The target was the TIR-like domain-containing protein ThsB, a component of the bacterial Thoeris system of defense against phages. Its binding site combined helical residues with loops that offered both exposed backbone and aromatic side chains.

Target sequence: MTYRNGTYVAFNGMGTTNPTESDRKYYALLQKWGNEKSIDFKFNDSHKKTYSVYDTSSNETLKARLRERMRSSKNFLLVLSQNPQERGMLGWEIKEAVNTYKLPFIVCYTGPYERLNDPFAKKHFWTQALTECIATKELKAIHIPFKKSVIGDAISQFSIHKNNLNTPFHTYSASAYEVFEERDRKDIWSFLD

Starting minibinder, 63 residues: MLEVKLRRKSDGKVVVTLTQKGDYISIRKHNADHPGEPDSTIYVEKGQPYYETLLKFVEKYDN

This is the structural model for those sequences.
């Protein structure tokens, strides 16, 4: 059995294989935070591996590469924007990760960036595949805003190795958000020093 | 929006929150012993079984 220690990342634009301009901004932030030692964050760069697939390859060759990526992943980070689209491979990626690989999902919303305590209020962000996986209750997910300390904690805490996500609708407590917000404030002040 | 917080008698910590919002009622289970671990929520939409019973409860005890 392959040791699984990375994070599979996908965006609602074109999934993993063809991010939009907006997705590239969030991709760059995730890369930056993954390279910083101030958070325990191992970001598997699925876009680089996807770029190495021959463009003339069959759809099945691309799927095989993405499955290999899922097999090496401990969790799935799904980044959603306010105008979700399910283009390219995204629908397949979500369903395969949920149904075949049983990956815990971190559903991350790019705006608004306030505390998230009611995932159902974010239903208008959900893609069709995500909605289906929620309806079947096969999705095991926590819902978070796109914020550095929140993403860092979720990726560290929720994995196939240690997973207390058992429903589609987990959120952090207000107490947890207070800790994350203090941590993010201290990072800003430390930088200014 | 109507809300009821149910507290554990032993320590007064909130263990369940019911919130009526638009066309649904959420039932949030708090992880009171491990606040760094996630809460979970169940949703009951208007027209589903038990919605009216939950609505009457939330209306009576809103705090």

In the starting model, strands of the binder lay against target residues N117 to F120 and F169 to Y172, while a binder loop spanning positions 35 to 39 ran past the target's F158, H170 and S173. All structures and binding effects described here were predicted by computation, and none was measured in a laboratory. Each round made one substitution in the reference, meaning the best design up to that point.

In round 1, the binder substitution P38E was predicted to weaken binding. The loop proline had rested against F158 and H170 of the target, whereas the glutamate variant could not be placed on the target with confidence. A compact, nonpolar ring suits aromatic neighbors and restrains its own loop, and a flexible, charged side chain probably gave up both advantages. P38 was kept.

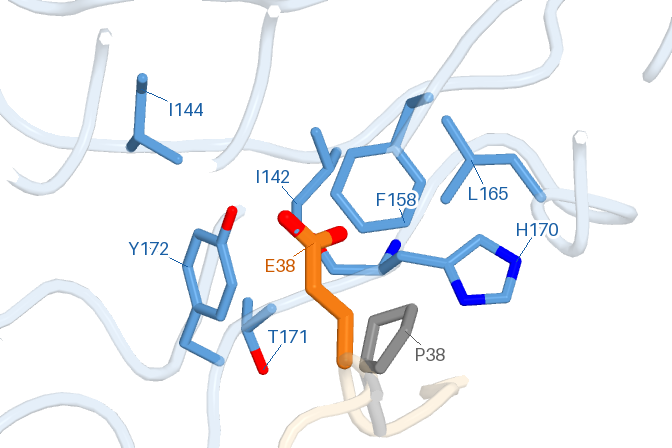
P38E is overlaid on the reference pose near target F158 and H170, with the old side chain in gray, the new one in orange and target residues in blue. These views use one predicted model apiece and draw its polar contacts as dashes; only those that persist from model to model count as bonds in the text.

Round 2 tested R28A, which scored below the reference. From strand 3, the arginine had formed hydrogen bonds to the target's T171 and to the backbone of N117 and Y172. No reliable pose emerged for the variant. Alanine has neither the reach nor the donor groups to bridge these separate target loops, which likely explained the loss, and R28 stayed.

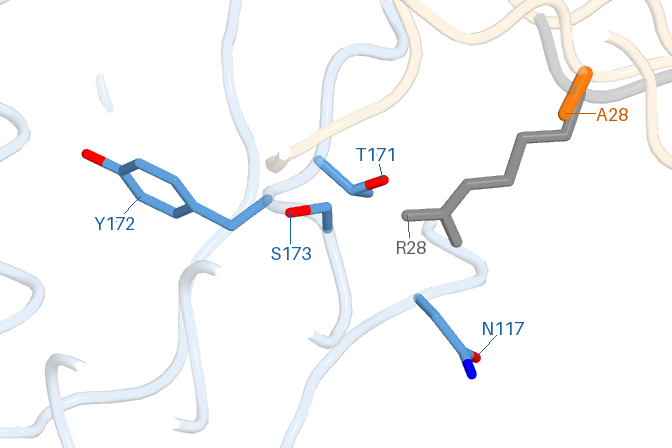
R28A is overlaid on the reference pose beside target N117, T171 and Y172.

With Y43W in round 3, the binder was predicted to bind more weakly. Y43, on strand 4, had lain against target F120 and F169 while hydrogen bonding to D118 and the backbone of F120. Tryptophan is also aromatic, but it is bulkier and lacks the hydroxyl. The variant's placement was uncertain, so a poor fit and lost hydrogen bonds both remained possible causes. The tyrosine was retained.

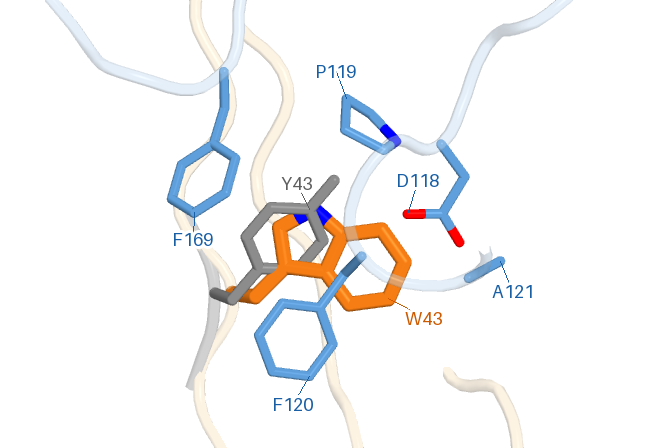
Y43W is superimposed on the reference pose among target D118, F120 and F169.

Round 4 introduced P35L, and the design scored far above the reference. The proline had contributed a hydrogen bond from its backbone to target S173. Leucine instead leaned on V179, in a nearby target helix. The gain may have come from this nonpolar contact, from freeing the loop of a proline's constraint, or from both. P35L was carried forward.

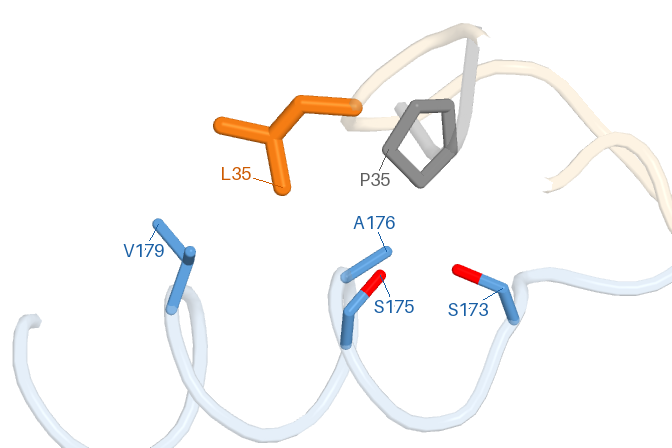
P35L is shown with target S173, S175, A176 and V179.

R28S, in round 5, was expected to reduce affinity sharply and was discarded. In the reference, the arginine still hydrogen bonded to target N117, T171 and Y172, but with serine the model settled on no dependable binding mode. Serine can form hydrogen bonds, yet it is much shorter than arginine. Together with the alanine result, this suggested that the position needed reach as well as polarity.

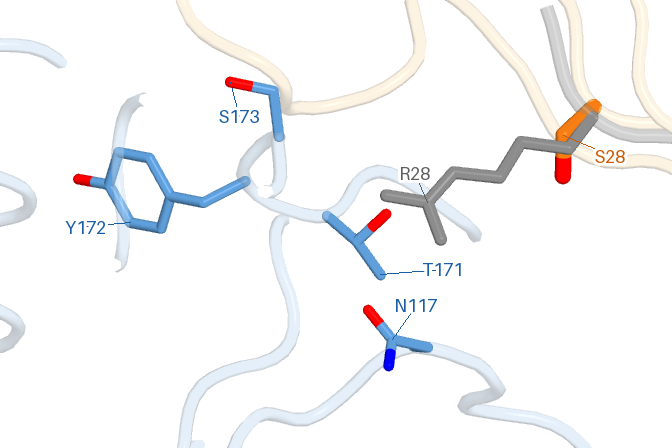
R28S is overlaid on the reference pose near target N117, T171 and Y172.

The round 6 variant, V58L, was predicted to bind more tightly and became the reference. Position 58 lay in the binder's helix, where neither valine nor leucine made lasting contact with the target, so the interface did not explain the result. Leucine generally favors helices more than valine does, and an effect on the binder's own fold was one possibility.

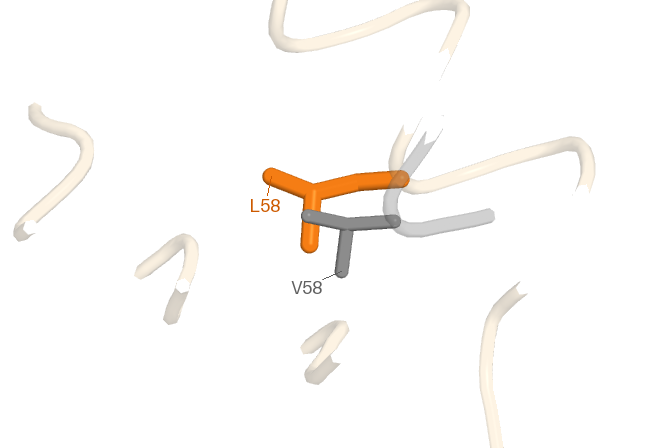
V58L is shown in the binder, with no target residue close enough to be drawn.

In round 7, E37S scored about level with the reference. This loop glutamate had hydrogen bonded to target N164 in the starting model, but by now it only grazed Q157, as did the serine. A contact between binder P38 and target I142 disappeared without evident cost. The side chain at 37 appeared to contribute little, and E37 remained.

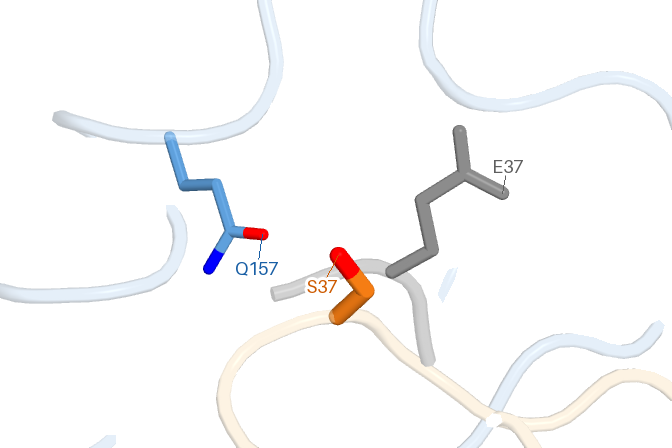
E37S is shown next to target Q157.

Round 8 tested Y24N, which was predicted to bind much more weakly. Y24, on strand 3, had hydrogen bonded to target D118 and pressed against both D118 and F120. The asparagine variant had no well-defined position on the target. Its short amide probably could not cover F120 and reach D118 as the tyrosine had, and Y24 was kept.

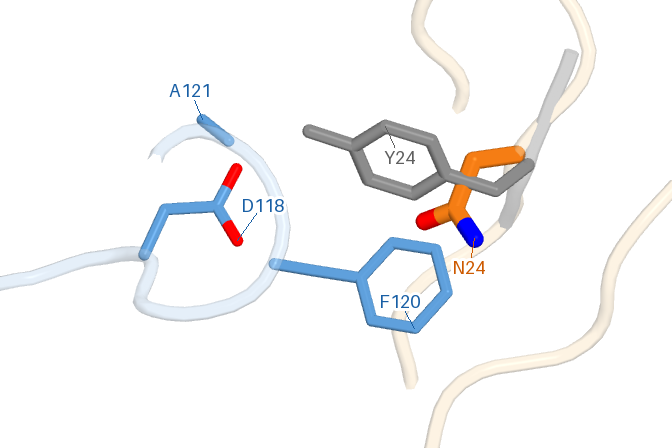
Y24N is superimposed on the reference pose beside target D118, F120 and A121.

The reversal L35P, in round 9, scored below the reference. Proline restored the backbone hydrogen bond to target S173, while the leucine it replaced had no persistent target contact in this reference. The contacts therefore did not account for the preference, which may have reflected the shape or flexibility of the loop. L35 stayed.

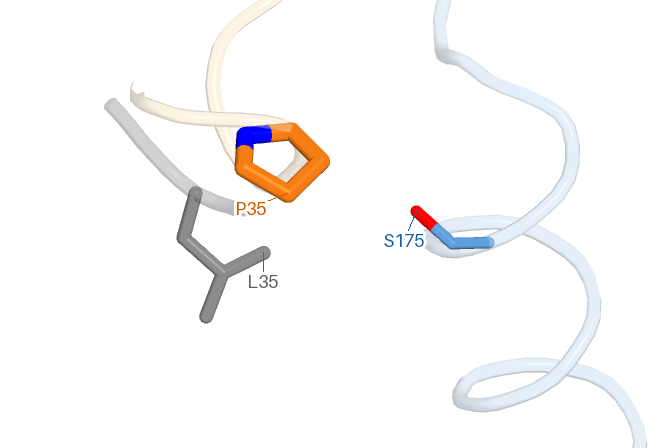
L35P is shown near target S175, with the earlier binder overlaid on the variant's pose.

Round 10 brought G36F, a substitution expected to enhance affinity. The loop glycine had merely brushed target Q157. Phenylalanine laid its ring against A176, V179 and F180 on the target helix, and its backbone hydrogen bonded to Q157. The neighboring binder residue L35 also gained contact with S175. Covering a hydrophobic patch that glycine could not reach was the likely benefit, and F36 joined L35 and L58 in the reference.

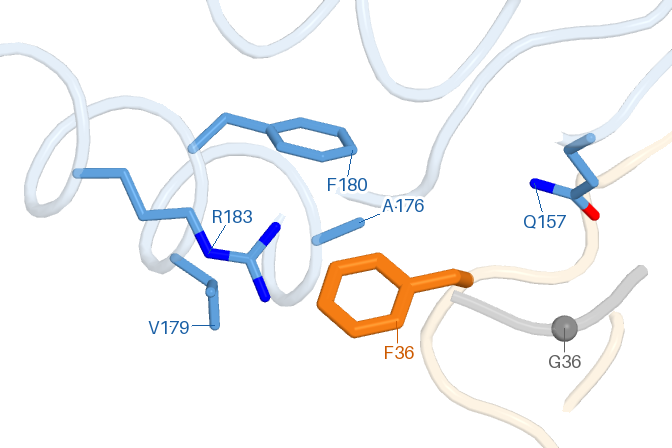
G36F is shown with target Q157, A176, V179 and F180.

Y24R, in round 11, was predicted to weaken binding and was not adopted. Arginine replaced the hydrogen bond to target D118 with a salt bridge and still lay against F120. Elsewhere, binder S40 gained contact with H170 and binder Y43 regained a hydrogen bond to the F120 backbone, but binder E45 lost the salt bridge it made to target K123 in the reference. A complementary charge was thus not enough. Tyrosine's rigid ring may have fitted better, or the shifts elsewhere may have carried a net cost.

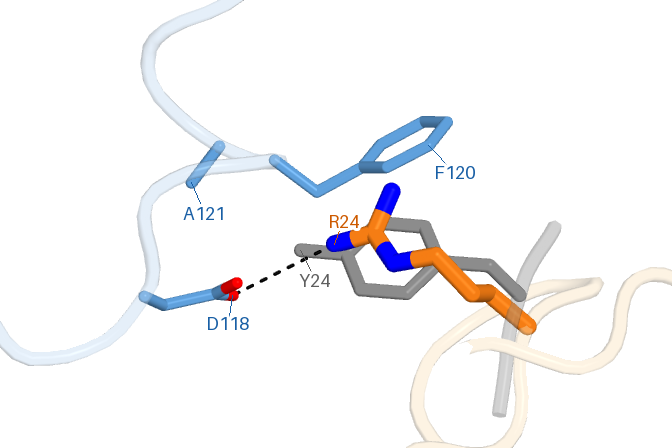
Y24R is shown beside target D118, F120 and A121.

Round 12 repeated L35P, now alongside F36, and the predicted binding was essentially unchanged. Leucine's contacts with target S175 and A176 were exchanged for proline's backbone hydrogen bond to S173. The same substitution had been unfavorable in round 9, and the two references differed only at position 36. Once phenylalanine anchored the loop, the identity of its neighbor apparently mattered less. The reference kept L35.

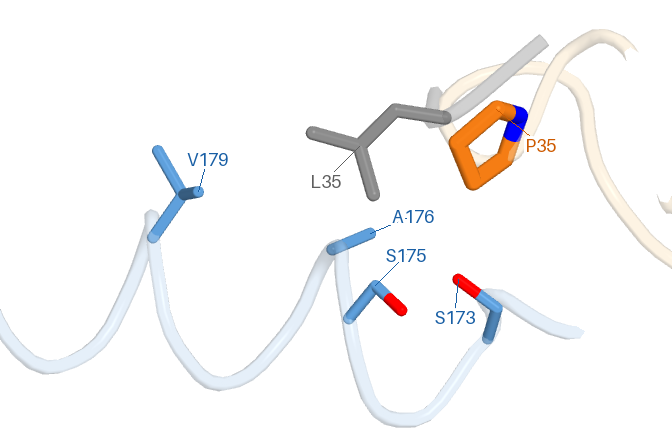
L35P is shown with target S173, S175, A176 and V179.

In round 13, E45T scored neither clearly above nor clearly below the reference. Threonine preserved this strand 4 position's contact with target F120 but lost the salt bridge to K123. Ion pairs on a protein surface often add little because water competes for both charges, which could have been the case here. E45 was left in place.

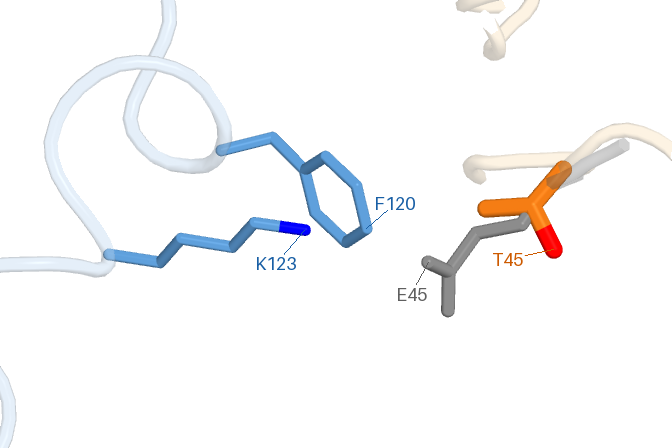
E45T is shown near target F120 and K123.

F36W, in round 14, was expected to leave affinity about the same. Tryptophan covered target A176, V179 and F180 as phenylalanine had, although the backbone hydrogen bond to Q157 was absent. The patch seemed to accept either aromatic ring, with no net reward for the larger one, and F36 remained.

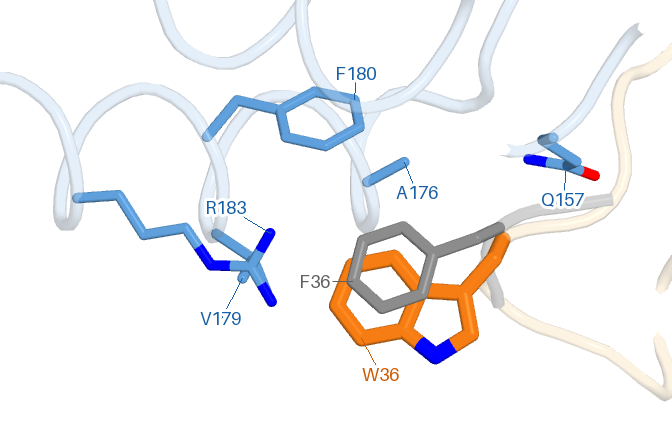
F36W is shown with target Q157, A176, V179 and F180.

The D39S variant of round 15 was predicted to bind more weakly and was set aside. At this loop position, both residues made the same backbone-mediated hydrogen bonds with target H170 and T171. The difference lay at binder R28, which lost its hydrogen bond to the backbone of target N117. The aspartate's negative charge may have helped to orient that arginine, an example of how a side chain could support an interface indirectly.

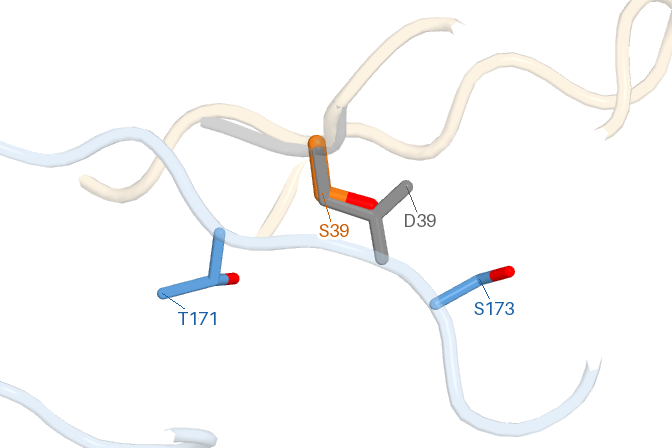
D39S is shown beside target T171 and S173.

Round 16 tested E37R, which scored on a par with the reference and was not carried forward. Arginine, like glutamate, only skimmed target Q157. Acidic, small neutral and basic residues had now fared alike at this loop position, consistent with a place on the fringe of the interface.

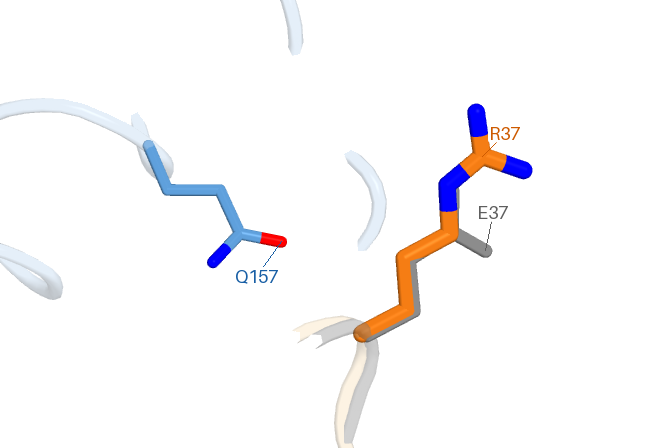
E37R is shown next to target Q157.

The best design overall was the reference established in round 10, carrying P35L, G36F and V58L. It scored far above the starting design, and its interface was modeled with confidence.

Final sequence: MLEVKLRRKSDGKVVVTLTQKGDYISIRKHNADHLFEPDSTIYVEKGQPYYETLLKFLEKYDN

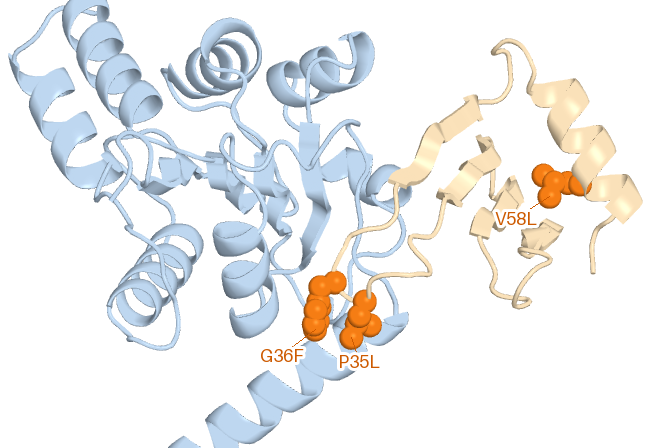
The final complex is shown with the target in pale blue, the binder in pale orange and the side chains introduced by P35L, G36F and V58L as orange spheres.

For this target, the predictions favored a binder that paired backbone with backbone, joining binder D39 and T41 to target T171 and F169, and surrounded that pairing with well-fitted side chains. Around target D118 and F120, they favored tyrosines at binder positions 24 and 43, each supplying a ring and a hydroxyl. Binder K21 added a salt bridge to D118, although its importance was not tested. Position 28 called for the long, hydrogen-donating arginine, position 39 for aspartate, and position 38 for proline against target I142, F158 and H170.

On the target's A176, V179 and F180 patch, the predictions favored an aromatic residue at binder position 36, either phenylalanine or tryptophan. Leucine outperformed proline at 35 only before that ring was present, and leucine was preferred to valine at 58, away from the interface. Binder positions 37 and 45 tolerated the substitutions tried. The changes to avoid, according to the models, were shortening R28, placing glutamate at 38 or serine at 39, and trading the tyrosines for asparagine or arginine at 24 or tryptophan at 43.